# Side-chain substitutions in a minibinder against a PadR-family regulator

The starting design was a helical minibinder of 82 residues that laid its first and third helices against the target, a transcription regulator PadR N-terminal domain-containing protein. All structures and effects on binding described here were computed, and none has been tested by experiment.

Target sequence: MAQQEALAADLLRGHTDTIVLGVLRGGDRYGFEIFKTIRDATGGAHEIKEATLYATYRRLEKDGLVEAYWGDETQGGRRKYYRITDAGRAVYRSNVATWVATRRVIDSLLNLTETSERGADR

Starting binder sequence: SERAKLDKELDRAFEIVAEFLDELDEMHENGIYVSEEALEAKLKEFLAKAKGMTKPYAKGFVRDAVKLIRKMVREENEELLQ

Structure prediction before any mutation:
Amino acid sequence: MAQQEALAADLLRGHTDTIVLGVLRGGDRYGFEIFKTIRDATGGAHEIKEATLYATYRRLEKDGLVEAYWGDETQGGRRKYYRITDAGRAVYRSNVATWVATRRVIDSLLNLTETSERGADR
Amino acid sequence: SERAKLDKELDRAFEIVAEFLDELDEMHENGIYVSEEALEAKLKEFLAKAKGMTKPYAKGFVRDAVKLIRKMVREENEELLQ
């Protein structure tokens, strides 16, 4: 139970960069908007911690995968927006391809276990 | 609604943290070592801006941000000492 929860968190943590890039493929967004999109997409079942998101934004910006800018519709309405770059789009595609390949391998190994149990634990 | 109130507090908290992190990043890029006294003064300012948070989850977010900020400043200071 606790081990399964730790594994789920680890799986999400390992894909945070790709998830954030994926959200930004749909348009420029500010930090809370990205958080909300991810939270709502999982129905609140799994969420990426805010500290993890800040670290992710900083890493993606440092690595040139996103650009940041301050939007200002009024003098005080300042939100930090992130925009995916062409390099970020390329990394996103590569990471998704890697995930699909990895998922297939893991599924085959888990299905080998299920096949040996004659599918009783599906 | 309660969800909308929570989201409003989180939205504000994200904005405050983003501004604060940019300020610290600029100091680091300019080679400014942040003493423990300066860090605590900055964190007091941050917490004052976040004082209006009423939702427990938003308060937890602010506490986690403080931990992140301390870790970041310590790591960046160590880089400057090289």

Along binder helix 1, Leu10, Phe14, Val17 and Leu21 covered an aromatic surface formed by target Phe32, Phe35 and Tyr54. Beside them, binder Asp7, Asp11, Asp22 and Asp25 paired with target Arg39, Arg79, Lys80 and Arg58, respectively. Helix 3 extended from the target's acidic Glu47 and Glu50, past Ala51 and Tyr54, to Arg58. Each step was compared with the template, meaning the best design up to that point.

## Step 1: Asp7→Glu and Glu19→Tyr

In helix 1, Asp7 lay against target Phe32 and formed a salt bridge with Arg39, while Glu19 rested on target Trp70. Substituting glutamate and tyrosine was predicted to diminish binding. Glu7 kept the aspartate's contacts, but Tyr19 only grazed Trp70. Either the longer acid or the lost packing could have been responsible.

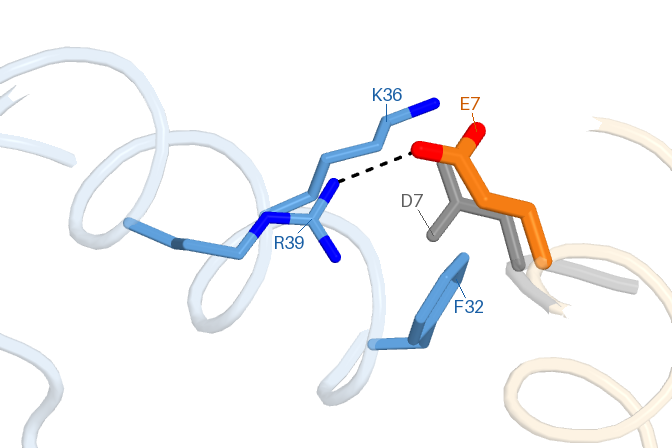
Asp7→Glu, with the old side chain in gray, the new one in orange, and target Phe32, Lys36 and Arg39 in blue. Each close-up shows one of several predicted models, with close polar atoms joined by dashes; only those that persist from model to model count as bonds in the text.

## Step 2: Arg3→Gln and Glu15→Asn

Binder Arg3 paired with target Asp40 but sat near the like charge of Arg39; binder Glu15 hardly reached target Gly76 and Arg78. The double substitution outperformed the starting design in silico and became the template. Gln3 only brushed Arg39, and Asn15 hydrogen-bonded to the Arg78 backbone. The new bond, relief of repulsion, or both may have helped.

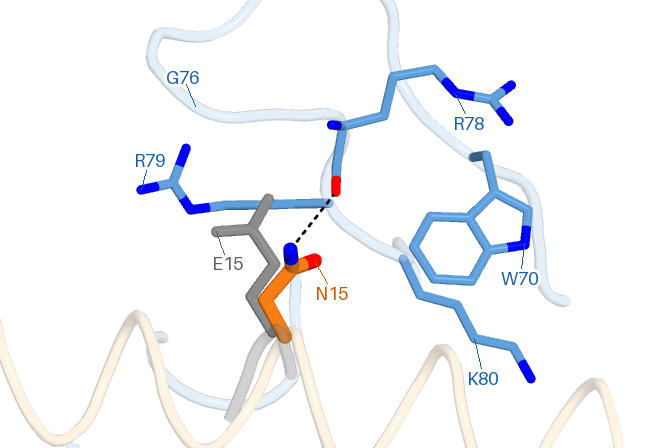
Glu15→Asn beside target Gly76, Arg78 and Arg79.

## Step 3: Gln3→Met and Asp22→Leu

Gln3 lay at the margin near target Arg39, whereas Asp22 hydrogen-bonded to target Trp70 and formed a salt bridge with Lys80. The variant was expected to be a far weaker binder. Met3 remained marginal, and Leu22 touched Trp70 but made neither polar interaction. Their loss was the likelier cause, although the substitutions were not separated.

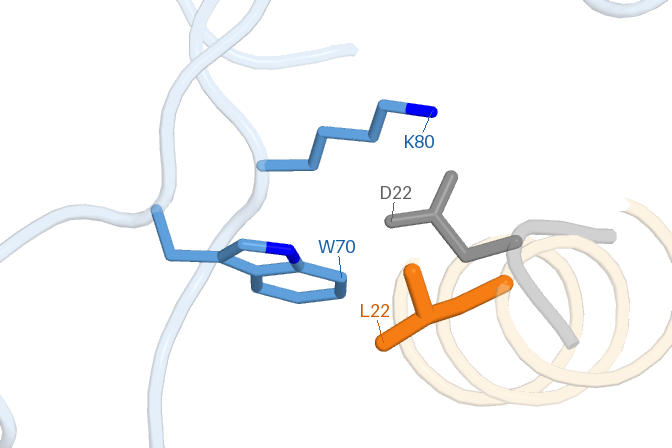
Asp22→Leu with target Trp70 and Lys80.

## Step 4: Phe61→Tyr and Glu76→Asp

On helix 3, Phe61 contacted target Glu50 and Tyr54, and Glu76 paired with target Arg58. Adding a hydroxyl to one and shortening the other was predicted to be neutral, so the template stood. The old contacts survived, and both Tyr61 and the backbone of binder Ala13 gained hydrogen bonds to Tyr54. Such bonds may only repay the cost of displacing water.

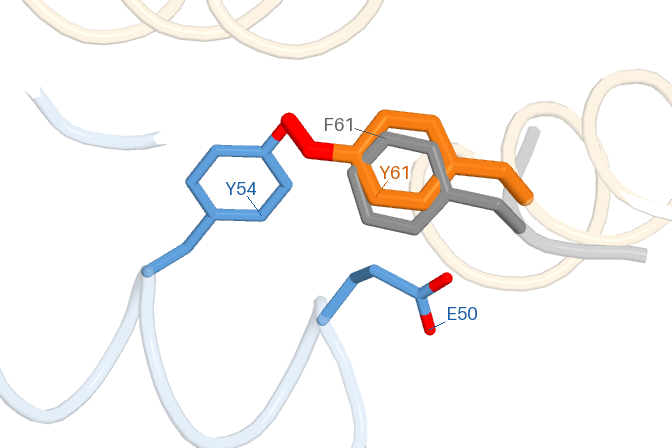
Phe61→Tyr with target Glu50 and Tyr54.

## Step 5: Asp7→Tyr and Asp11→Ile

These two binder aspartates flanked target Phe32 and paired with Arg39 and Arg79, respectively. Replacing both was predicted to be severely deleterious. The variant could not be placed reliably on the target, so its contacts were unknown. Removing two salt bridges at once offered a plausible explanation.

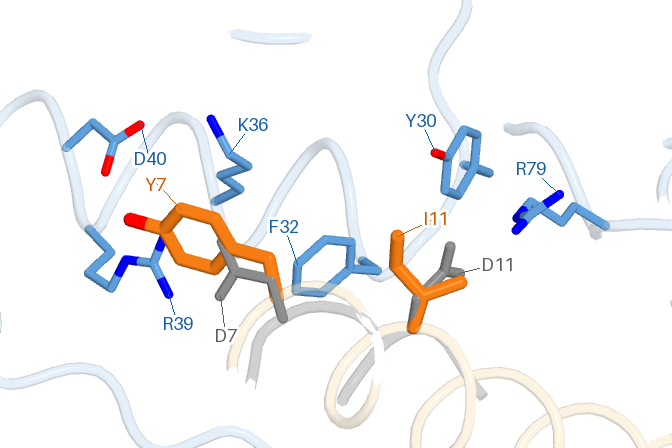
Asp7→Tyr and Asp11→Ile, overlaid on the template's pose, with target Phe32, Arg39 and Arg79.

## Step 6: Asp11→Tyr

Here Asp11 alone, the partner of target Phe32 and Arg79, became tyrosine. In silico, the variant underperformed by a wide margin. The ring contacted target Tyr30, Phe32, Gly76 and Arg79, with hydrogen bonds to Thr74 and Arg79. These additions apparently could not replace the salt bridge and the bond from binder Asn15 to target Arg78, both of which disappeared.

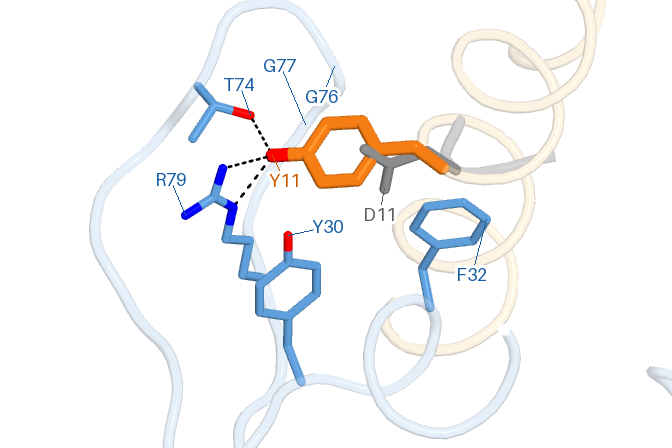
Asp11→Tyr among target Tyr30, Phe32, Thr74 and Arg79.

## Step 7: Ala18→Phe and Asp22→Ala

Binder Ala18 sat against target Lys80, and Asp22, one turn along, engaged both Lys80 and Trp70. Enlarging the first while trimming the second was expected to give a weaker binder. Phe18 reached target Tyr54, Tyr57 and Tyr82, but binder Phe14 lost its hold on target Glu50 and Tyr54. Ala22 retained only packing against Trp70. Crowding and lost polar bonds may both have contributed.

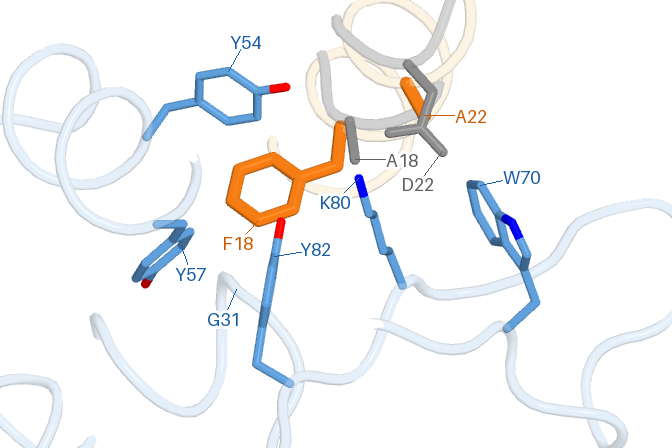
Ala18→Phe and Asp22→Ala with target Tyr54, Tyr57, Trp70, Lys80 and Tyr82.

## Step 8: Glu19→Asp

Glu19, which leaned on target Trp70, was shortened by one methylene group. Predicted binding was essentially unchanged, and the substitution was not kept. Asp19 exchanged the tryptophan contact for a salt bridge with target Arg78, apparently an even trade.

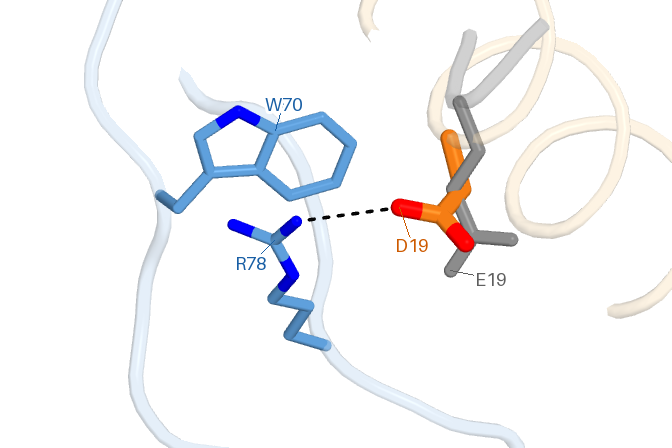
Glu19→Asp with target Trp70 and Arg78.

## Step 9: Phe14→Leu and Asp25→Glu

Binder Phe14 touched target Gly31, Phe32, Phe35, Glu50 and Tyr54, with a backbone hydrogen bond to the last; Asp25 paired with target Arg58. Together the substitutions were predicted to be deleterious. Glu25 preserved the salt bridge, but Leu14 lost Gly31, Phe35 and the hydrogen bond. The shorter, branched leucine may have fitted less well, though a cost from Glu25 could not be excluded.

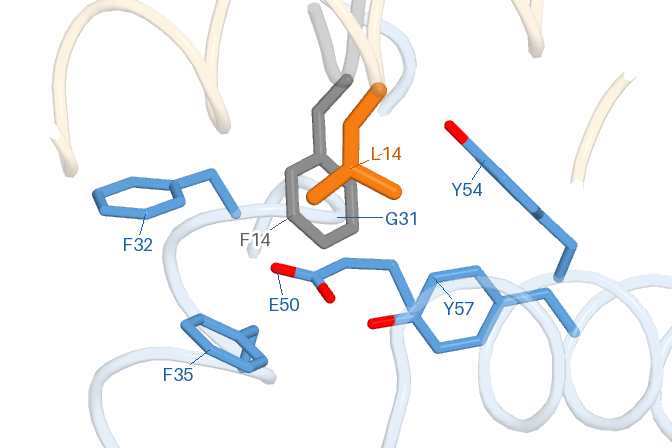
Phe14→Leu among target Gly31, Phe32, Phe35, Glu50 and Tyr54.

## Step 10: Phe14→Met and Tyr57→Arg

Phe14 occupied the target's aromatic surface, while the binder's own Tyr57, on helix 3, touched and hydrogen-bonded to target Glu50. This pair of substitutions was predicted to boost binding and was carried forward. Flexible Met14 reproduced the phenylalanine's contacts, and Arg57 formed salt bridges with target Glu47 and Glu50, although binder Leu68 left target Tyr54. Better charge matching was a plausible reason, but neither substitution was examined alone.

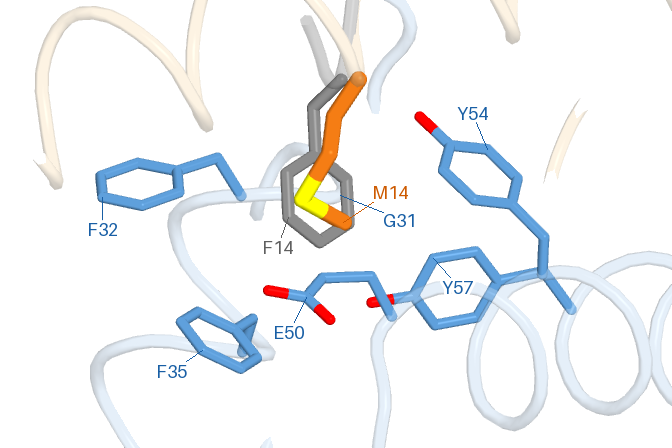
Phe14→Met among target Gly31, Phe32, Phe35, Glu50 and Tyr54.

## Step 11: Arg57→Trp

Tryptophan replaced the binder arginine that bridged target Glu47 and Glu50. The result underperformed the template in silico. Trp57 found no stable contact with the target, and although binder Leu68 regained target Tyr54, the outcome suggested that the acidic patch preferred a polar partner to a bulky indole.

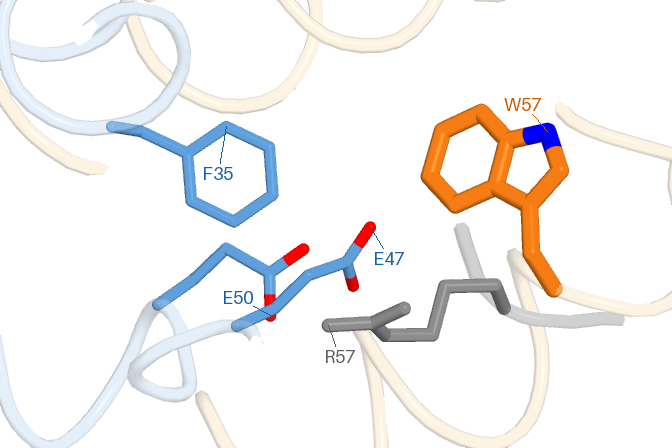
Arg57→Trp with target Phe35, Glu47 and Glu50.

## Step 12: Leu21→Val

In this template, Leu21 of helix 1 only skimmed target Tyr54 and Arg58. The valine variant was expected to be a stronger binder and became the template. Val21 settled against Tyr54, and binder Arg57, Phe61 and Leu68 gained packing on target Glu50, Ala51 and Tyr54, respectively. Binder Met14 meanwhile lost target Phe35, Glu50 and its backbone bond to Tyr54. The smaller residue may have let helix 3 seat more closely.

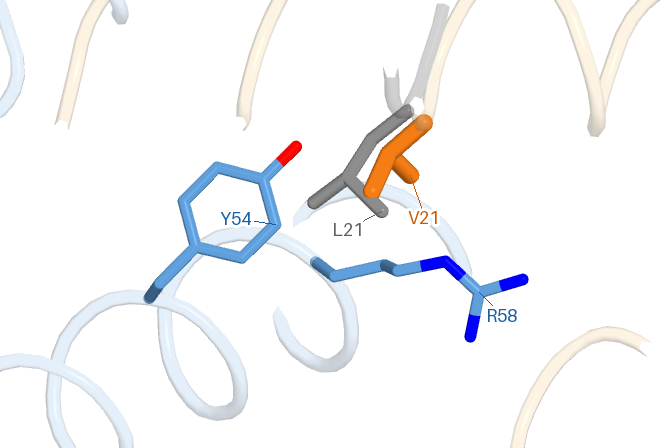
Leu21→Val with target Tyr54 and Arg58.

## Step 13: Asp11→Tyr and Ala18→Tyr

Tyrosines replaced Asp11, which engaged target Phe32 and Arg79, and Ala18, which now touched target Trp70 and Lys80. Binding was predicted to diminish. Tyr11 again traded the salt bridge for packing and hydrogen bonds, while Tyr18 reached target Gly31, Tyr54, Tyr57 and Lys80. Binder Asn15 and Asp22 lost their bonds to target Arg78 and Trp70, suggesting that the rings disturbed their polar neighbors.

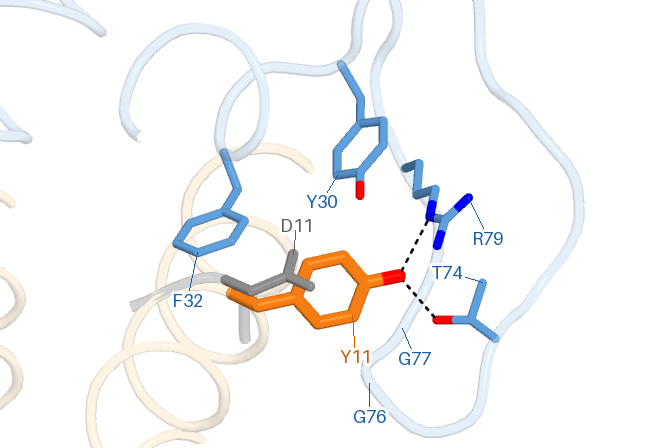
Asp11→Tyr beside target Tyr30, Phe32, Gly76 and Arg79.

## Step 14: Phe61→Ile and Asp64→Gln

On helix 3, Phe61 covered target Glu50 and Ala51, and Asp64 scarcely met target Lys49 and Ala51. The doubly substituted design underperformed in silico. Ile61 kept only Glu50, Gln64 had no lasting partner, and packing shifted along helix 1. Loss of the ring's reach was one possible cause.

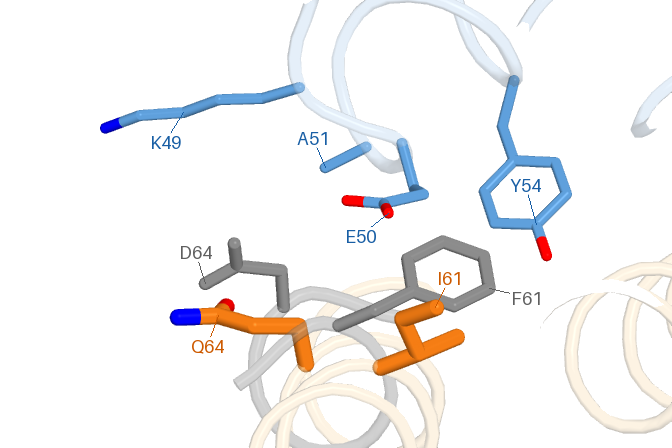
Phe61→Ile and Asp64→Gln with target Lys49, Glu50, Ala51 and Tyr54.

## Step 15: Gln3→Arg

Gln3, in glancing contact with target Arg39, was returned to arginine. The reversal was predicted to be neutral, and glutamine stayed. Arg3 lay against Arg39 despite their like charges. This tolerance suggested that Asn15 had supplied much of the gain in step 2, although the template had since changed.

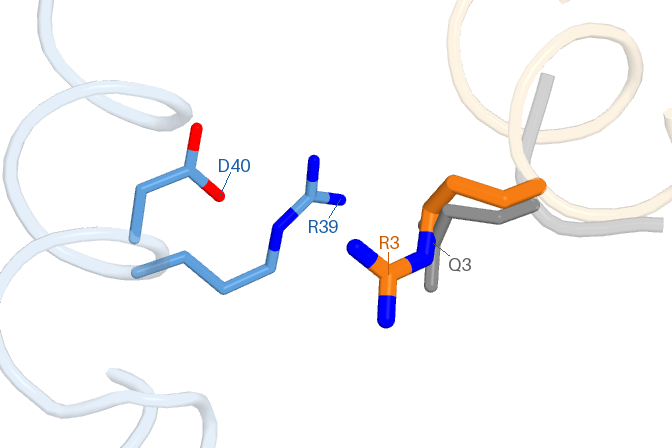
Gln3→Arg with target Arg39 and Asp40.

## Step 16: Asp7→Trp and Arg57→Gln

Both binder residues made salt bridges, Asp7 with target Arg39 and Arg57 with target Glu47 and Glu50. The variant performed about as well as the template in silico and was not adopted. Trp7 spread across target Phe32, Phe35, Lys36 and Arg39, while Gln57 held both glutamates through hydrogen bonds. Each replacement may have been adequate, or a gain at one site may have masked a loss at the other.

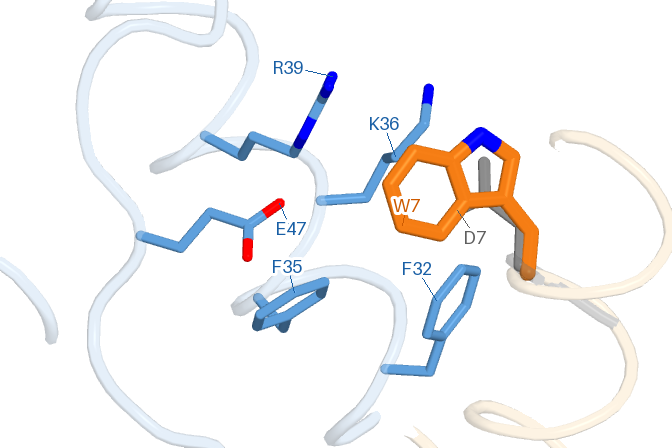
Asp7→Trp with target Phe32, Phe35, Lys36 and Arg39.

## Step 17: Asp7→Glu and Asp25→Lys

Asp7, paired with target Arg39, was lengthened, and Asp25, paired with target Arg58, was reversed in charge. A weaker binder was expected from the combination. Glu7 added a salt bridge to target Lys36. Lys25 found target Glu61, but it gave up Arg58 and approached the positive Lys80, which probably outweighed the new pairings.

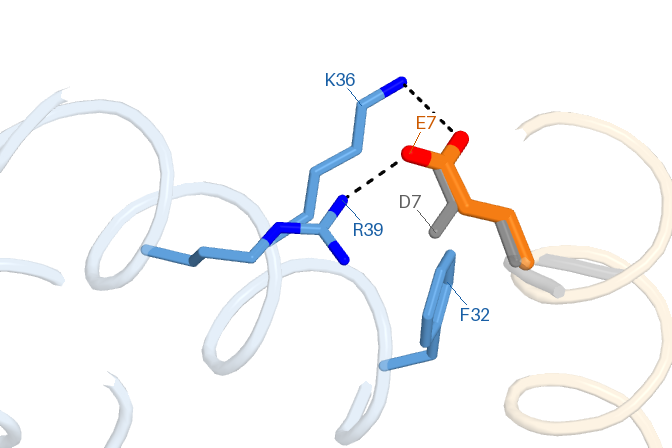
Asp7→Glu with target Phe32, Lys36 and Arg39.

## Step 18: Ala18→Met and Asp64→Arg

Longer side chains replaced Ala18, next to target Trp70 and Lys80, and Asp64, on the fringe of target Lys49 and Ala51. The predicted effect was deleterious. Met18 added target Tyr54, Tyr57 and Tyr82 to its contacts, and Arg64 rested on Ala51. However, binder Met14 and Asp22 lost packing against target Gly31 and Lys80. Crowding at position 18 again seemed plausible, though it was never varied alone.

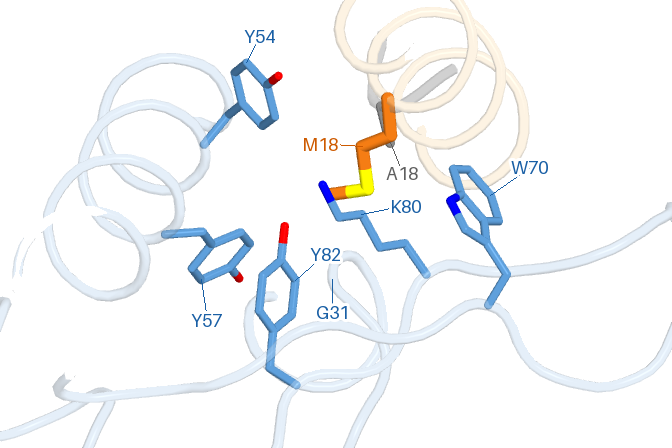
Ala18→Met among target Tyr54, Tyr57, Trp70, Lys80 and Tyr82.

## Step 19: Met14→Ser and Asp22→Glu

Met14 lay over target Gly31 and Phe32, and Asp22 bonded to target Trp70 and Lys80. The substitutions were predicted to diminish binding sharply. Ser14 instead touched and hydrogen-bonded to target Tyr54, and binder Leu10 lost target Phe35 and Glu50. Glu22 touched Trp70 but made neither of the aspartate's polar bonds, despite its identical charge. Lost hydrophobic bulk and an overlong acid may both have mattered.

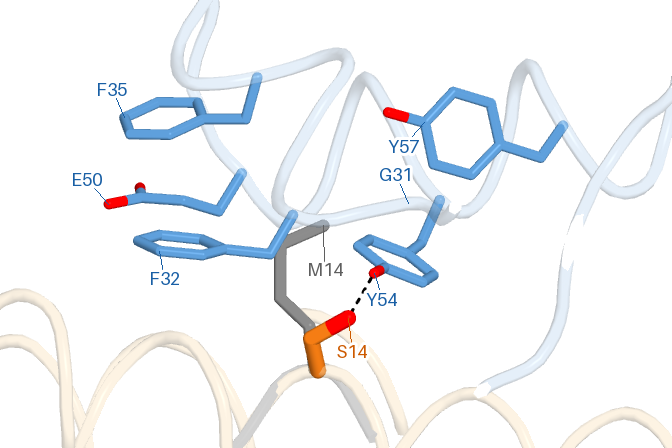
Met14→Ser among target Gly31, Phe32, Phe35, Glu50 and Tyr54.

## The final design

The best design was the template from step 12, which far outperformed the starting design in silico. It carried Arg3→Gln, Phe14→Met, Glu15→Asn, Leu21→Val and Tyr57→Arg, and its interface was predicted with confidence.

Final binder sequence: SEQAKLDKELDRAMNIVAEFVDELDEMHENGIYVSEEALEAKLKEFLAKAKGMTKPRAKGFVRDAVKLIRKMVREENEELLQ

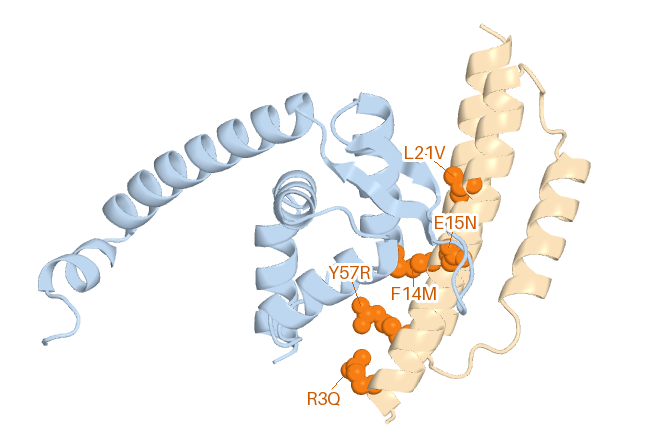
The final complex, with the target in pale blue, the binder in pale orange and the side chains that differ from the start as orange spheres.

## What the predictions favored

The predictions favored a hydrophobic stripe on helix 1, with Leu10 and Met14 at the target's Phe32 and Phe35 surface, and Val17 and a compact Val21 against target Tyr54. Position 14 appeared to need the reach of methionine or phenylalanine, whereas position 18 fared best as alanine. On helix 3, an aromatic residue at 61 and Leu68 continued the packing.

Around that core, the favored designs placed aspartate at 11 for target Arg79, at 22 for Trp70 and Lys80, and at 25 for Arg58, which binder Glu76 also engaged. Asparagine at 15 suited the target's Arg78 backbone, and arginine at 57 suited its Glu47 and Glu50. Glutamine at 57 was tolerated alongside tryptophan at 7, and position 3 accepted either glutamine or arginine.

The predictions argued against tyrosine at 11 and tryptophan at 57 and, on the less direct evidence of paired substitutions, against bulk at 18, short side chains at 14, a positive charge at 25 and replacing Asp22. Extra contacts generally brought no predicted benefit when they disrupted the polar bonds around the core.